The target is the 8-oxoguanine DNA glycosylase/AP lyase of Saccharolobus solfataricus, an enzyme that repairs oxidized DNA.

Target sequence: MLRSLVQNPKVRARVLERVDEFRLNNLSNEEVWFRELTLCLLTANSSFISAYQALNCLGQKIYYANEEEIRNILKSCKYRFYNLKAKYIIMAREKVYGRLKEEIKPLADEDQQLARERLLNIKGIGMKEASHFLRNVGYFDLAIIDRHIIDFMRRIGAIGETNVKQLSKSLYISFENILKSIASNLNMSVGILDLFIWYKETNTIVK

The site is a mostly helical stretch from P9 to S28, with K101 nearby. It mixes charged residues, including R14, E17, D20, E21 and R23, with the nonpolar A13, L16, L24 and L27.

The starting design is a 65-residue minibinder: METVEELFRQIEEILRRHGGDSEAGRGSRRILEMGRRVAVDSPETREQLREILAHTLVWIRAFER

Folding the sequences together gives this model.
Amino acid sequence: MLRSLVQNPKVRARVLERVDEFRLNNLSNEEVWFRELTLCLLTANSSFISAYQALNCLGQKIYYANEEEIRNILKSCKYRFYNLKAKYIIMAREKVYGRLKEEIKPLADEDQQLARERLLNIKGIGMKEASHFLRNVGYFDLAIIDRHIIDFMRRIGAIGETNVKQLSKSLYISFENILKSIASNLNMSVGILDLFIWYKETNTIVK
Amino acid sequence: METVEELFRQIEEILRRHGGDSEAGRGSRRILEMGRRVAVDSPETREQLREILAHTLVWIRAFER
Repeated sequence: MLRSLVQNPKVRARVLERVDEFRLNNLSNEEVWFRELTLCLLTANSSFISAYQALNCLGQKIYYANEEEIRNILKSCKYRFYNLKAKYIIMAREKVYGRLKEEIKPLADEDQQLARERLLNIKGIGMKEASHFLRNVGYFDLAIIDRHIIDFMRRIGAIGETNVKQLSKSLYISFENILKSIASNLNMSVGILDLFIWYKETNTIVK
Repeated sequence: METVEELFRQIEEILRRHGGDSEAGRGSRRILEMGRRVAVDSPETREQLREILAHTLVWIRAFER
């Protein structure tokens, strides 16, 4: 089933178009990198669709609005965790905006796992969020182990029952290695395999 | 090998002919929009951008007919 999907020419073309968008993000400016980081902050404990809609509601305000304004926009846009995430967006902006690309790109170009570790210093960014951000700015060697990926791994018998929120760093890496092996057997990186699994679950390449 | 500038021009011409309303057209327009914002400040960046645009051209030609 998954093998036939990854061989489907129309699905492949859609996925590779999204991959090219991530490659363009890598070449893009600080605003693009921070917007992708903000998206990943919003995905924590939320659906991707809710996070994406919230990011669109915020627009350019992520770069300069105060916490109260961000909170009010998130609330009016029906984003559930508007208090906590407004705080996290402000903290992230204060910590990294203006130097995020400058610090992360050279590190990720040399060692994507080290770049992921550096990103954990940002409040609200765990292993999954850091991996998602790095993939969305053009680094494809890290797995984005969210609920959809856990469900996939269970369906193929690769893991037993696991709560995604309780995934230790060591267990995250163990699952990532399983996913890398699957991706290697399909002749693709794990960051690209993620898009095919996402497409199978949602019929969209936007992640 | 076609230049970045020529690739932009060719993709735009195909989008003009089709109106850009297909899935392929909407995706290609997004790639062009993003690509035009890239600061081409090194030969490496230029080559990476060229490769991305070349992939887009192949893709949109496949859906032109």

It faces the site mainly with its second and third helices. Each variant is made from the best design so far, called the reference, and compared with it. All structures and binding effects here are computed from models, not measured.

What happens when the starting design takes M34Q in helix 2 and H55Y in helix 3?

The predicted effect is strongly negative, and neither edit is kept. Binder M34 lies against target E21 and L24; glutamine keeps L24 and hydrogen-bonds to target N25, S28 and R35. Binder H55 only grazes target D20, whereas tyrosine packs against both L16 and D20. These added contacts do not explain the loss, and either edit could be responsible.

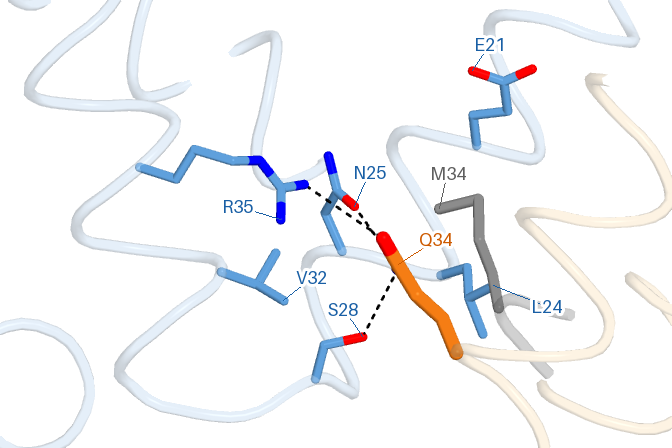
M34Q is shown with the old side chain in gray, the new one in orange, and target residues including E21, L24, N25, S28 and R35 in blue. Each close-up shows one of several predicted models, with close polar atoms joined by dashes; only those that persist from model to model count as bonds in the text.

How does I52W, in helix 3, fare on its own?

It comes out far behind in the prediction and is dropped. The isoleucine nestles among target D20, R23 and L24, while the tryptophan cannot be placed with confidence. Its large ring may not fit there, though the uncertain structure makes that tentative.

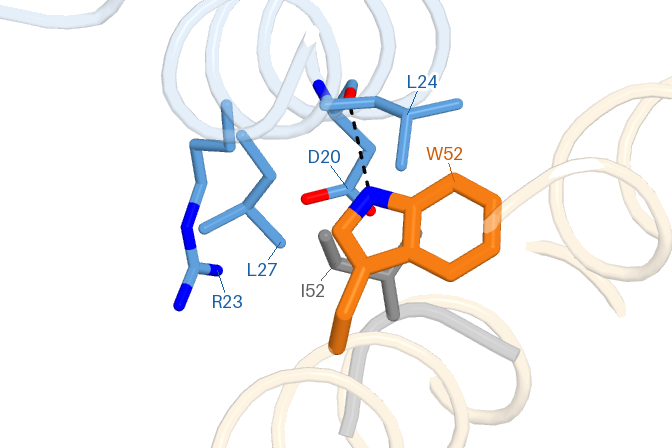
I52W is shown with target D20, R23, L24 and L27.

What do T45K and H55S do together in helix 3?

The variant is predicted to bind more tightly and becomes the reference. Where threonine hardly reached target L27, lysine packs against it and hydrogen-bonds to its backbone, despite the like charge of target K101 nearby. Binder S55 forms a hydrogen bond to target D20, as does its neighbor T56, although binder E23 loses its salt bridge to target R14. A small hydroxyl plausibly suits the D20 carboxylate better than a histidine ring, but the gain belongs to the pair.

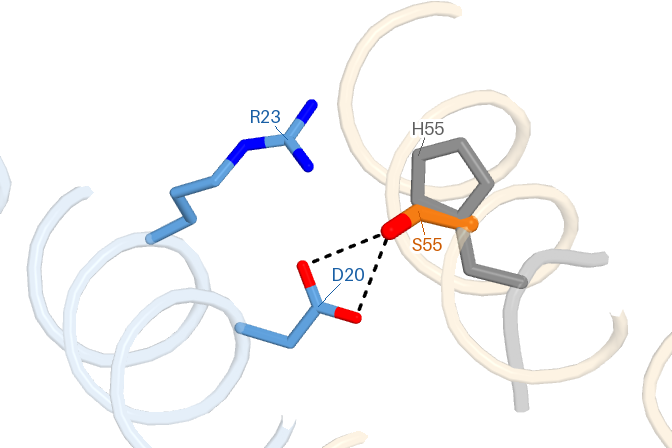
H55S is shown with target D20 and R23.

What follows from W59D, farther along helix 3?

The modelled interaction gets much weaker, so tryptophan stays. Its ring covers target A13, L16 and E17 and donates a hydrogen bond to D20. Aspartate makes no lasting contact, and the bond from binder S55 to target D20 disappears too. A short acid probably fails both by uncovering nonpolar surface and by bringing negative charge toward the target's acids.

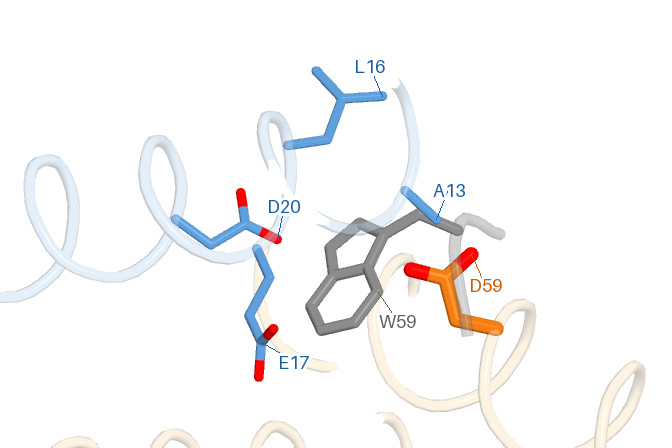
W59D is shown with target A13, L16, E17 and D20.

Suppose helix 2 takes R30H and M34K: how does the variant compare?

The prediction is essentially unchanged, and the reference stands. Histidine replaces the arginine's salt bridge to target E21 with a hydrogen bond. Lysine preserves the methionine's packing against target E21 and L24 and adds a hydrogen bond to N25. Its long carbon chain may be an adequate substitute for methionine.

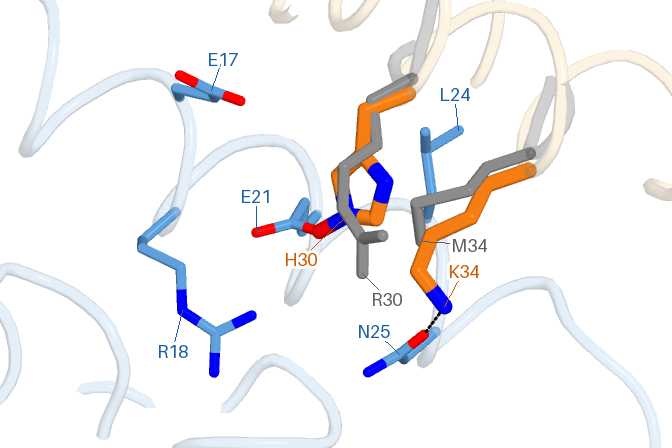
R30H and M34K are shown with target E17, R18, E21, L24 and N25.

What is the effect of V38I, in the loop after helix 2, with F63Y in helix 3?

The pair comes out slightly ahead in the prediction and is carried forward. The larger isoleucine keeps the valine's contact with target L27 and also reaches S28. Tyrosine, like phenylalanine, rests on target A13 and R14, but gives up K10 and hydrogen-bonds to E17. Either modest extension could supply the small gain.

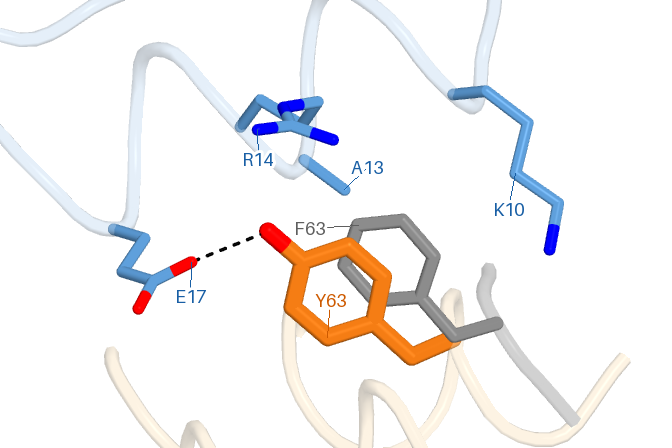
F63Y is shown with target K10, A13, R14 and E17.

How does this reference respond to K45A and S55H in helix 3?

The variant is predicted to bind more weakly and is set aside. Alanine scarcely reaches target L27, losing the lysine's packing and backbone hydrogen bond. Histidine loses the serine's bond to target D20, and binder W59 slips off target L16 and E17. This supports the value of K45 and S55 together, without separating them.

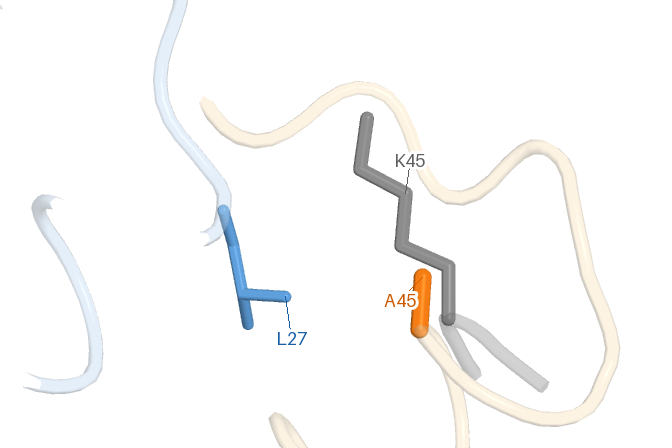
K45A is shown with target L27.

What about R37Q in helix 2 combined with E51R in helix 3?

Here the predicted effect is negative, so the reference holds. Binder position 37 has no stable target contact with either side chain, and position 51 only brushes target R23 before and after. Elsewhere, salt bridges from binder E23 to target R14 and from binder R26 to target E17 are lost. Arginine near target R23 might be repelled, but the edited residues' contacts do not clearly explain the result.

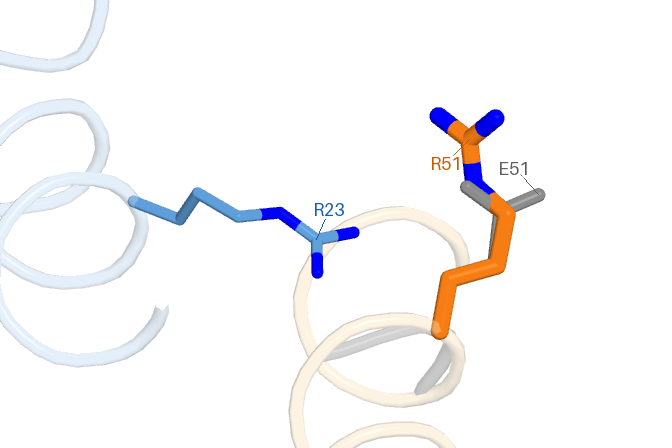
E51R is shown with target R23.

And if E51R is paired with K45V instead?

This variant comes out about level in the prediction and is not adopted. Binder R51 again just skims target R23, while valine loses the lysine's hold on target L27. Unless the edits offset each other, K45 is dispensable and R51 tolerable. That suggests, without proving, that S55H and R37Q mattered more in the two preceding losses.

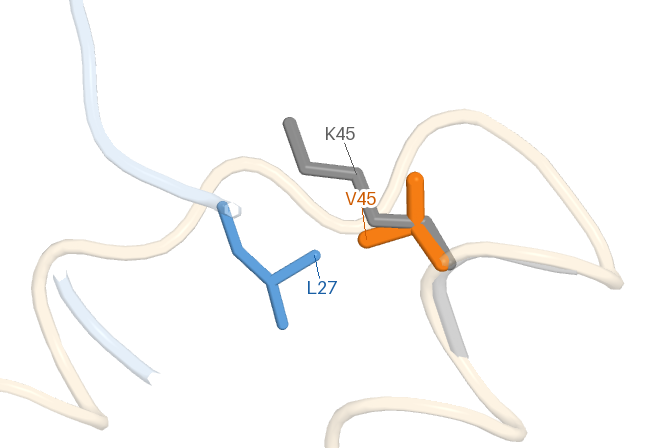
K45V is shown with target L27.

What does G20P do in the binder loop before helix 2?

The modelled interaction gets slightly stronger, making this the new reference. Neither glycine nor proline holds a contact with the target, though binder A62 now rests against target P9. Proline restricts the backbone and may steady the loop, so any benefit is probably indirect.

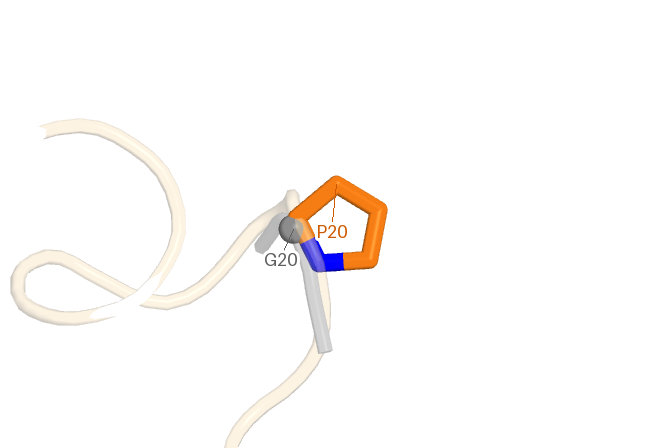
G20P is shown with no target residue close enough to draw.

How do Q48K and E51W, both in helix 3, change the picture?

Predicted binding stays about the same, and neither is retained. Lysine lies against target L27 as glutamine did, but brings a positive charge near target K105. Tryptophan packs against target R23, which glutamate barely reached. The extra packing and the repulsion may cancel, or both may be minor.

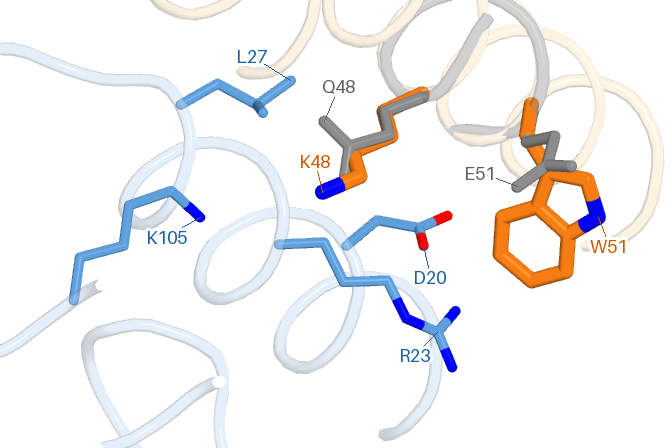
Q48K and E51W are shown with target D20, R23, L27 and K105.

What results from I52L and W59R in the same helix?

The variant is predicted to bind far more weakly and is discarded. Leucine keeps target R23 and L24 but loses D20. Arginine touches target L16 and forms a salt bridge with D20, yet gives up the tryptophan's contacts with A13 and E17. Binder S55 also loses its bond to target D20, and binder I31 leaves target L24. The salt bridge apparently cannot make up for the disturbed fit, although the blame cannot be divided between the edits.

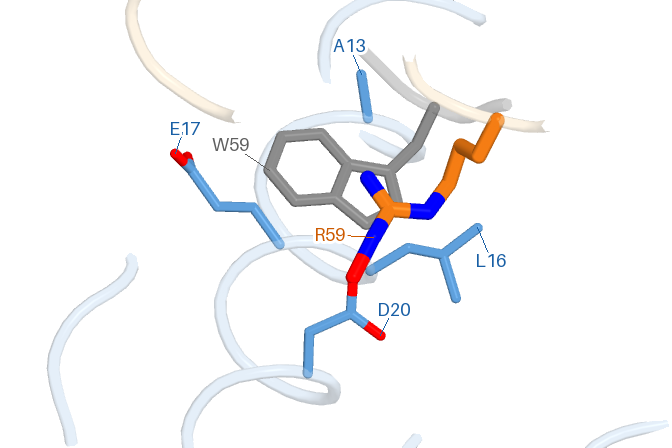
W59R is shown with target A13, L16, E17 and D20.

Where does A62L, near the end of helix 3, leave the design?

Its predicted effect is neutral, so alanine remains. Leucine trades the contact with target P9 for R12 and A13, while binder W59 loses its own contact with A13. The larger side chain seems to redistribute packing more than add to it.

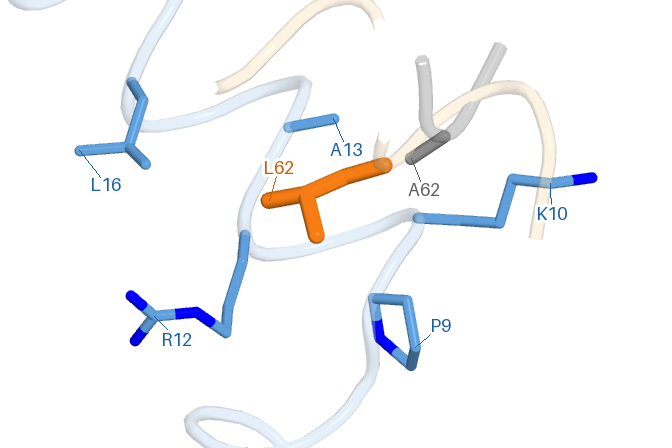
A62L is shown with target P9, K10, R12, A13 and L16.

What happens when T56A removes a hydroxyl from helix 3?

The modelled interaction hardly changes, and the reference is kept. In this reference the threonine only grazes target D20, and alanine hydrogen-bonds to that residue through its backbone. Such a bond needs no hydroxyl, which may explain the tolerance.

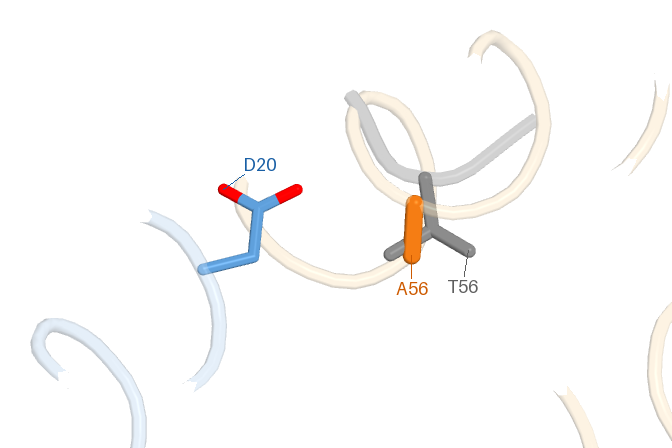
T56A is shown with target D20.

How does the binder fare with D21R in the loop before helix 2 and Y63F in helix 3?

It roughly ties with the reference in the prediction, and the edits are not taken up. Binder position 21 has no persistent target contact with either charge. Phenylalanine loses the hydrogen bond to target E17 but keeps A13 and R14 and regains K10. The ring's packing may therefore matter more than its hydroxyl, though D21R could mask a difference.

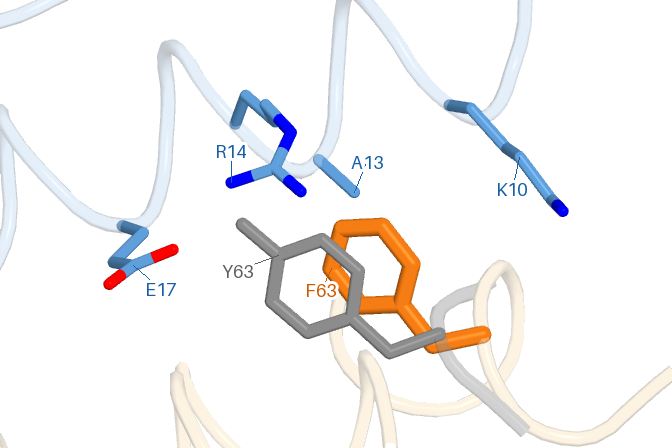
Y63F is shown with target K10, A13, R14 and E17.

The best design overall carries G20P, V38I, T45K, H55S and F63Y. It is predicted to bind far more tightly than the start, with a confidently modelled interface.

Its sequence: METVEELFRQIEEILRRHGPDSEAGRGSRRILEMGRRIAVDSPEKREQLREILASTLVWIRAYER

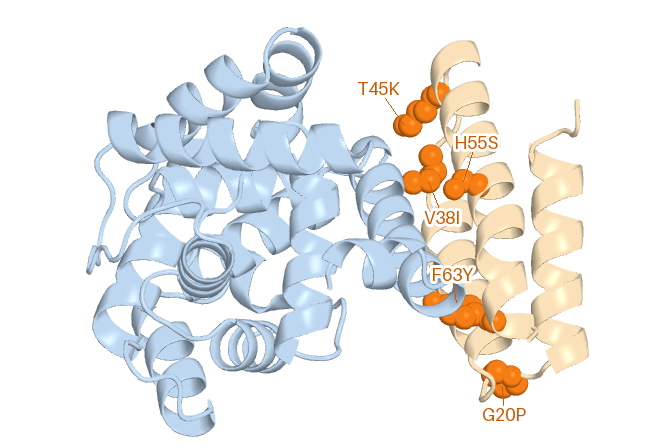
The whole final complex is shown with the target in pale blue, the binder in pale orange, and side chains that differ from the start as orange spheres.

The predictions favor a binder that fits closely around target D20. That means tryptophan at binder position 59 to cover target A13, L16 and E17 while bonding to D20, isoleucine at 52 against target D20, R23 and L24, and probably a small hydrogen-bond donor such as serine at 55. Around this core, they favor aliphatic packing from binder positions 31, 34 and 38 onto target L24 and L27, and an aromatic ring at 63 over target A13 and R14. Proline at binder position 20 helps slightly, while positions 30, 45, 48, 51, 56 and 62 appear more forgiving.

The predictions argue against tryptophan at binder position 52 and against exchanging W59 for a charged residue. Less certainly, because the evidence comes from paired edits, they disfavor bulky rings at 55 and glutamine at 34 or 37. A new hydrogen bond or salt bridge is not expected to pay off if it costs the fit at the core.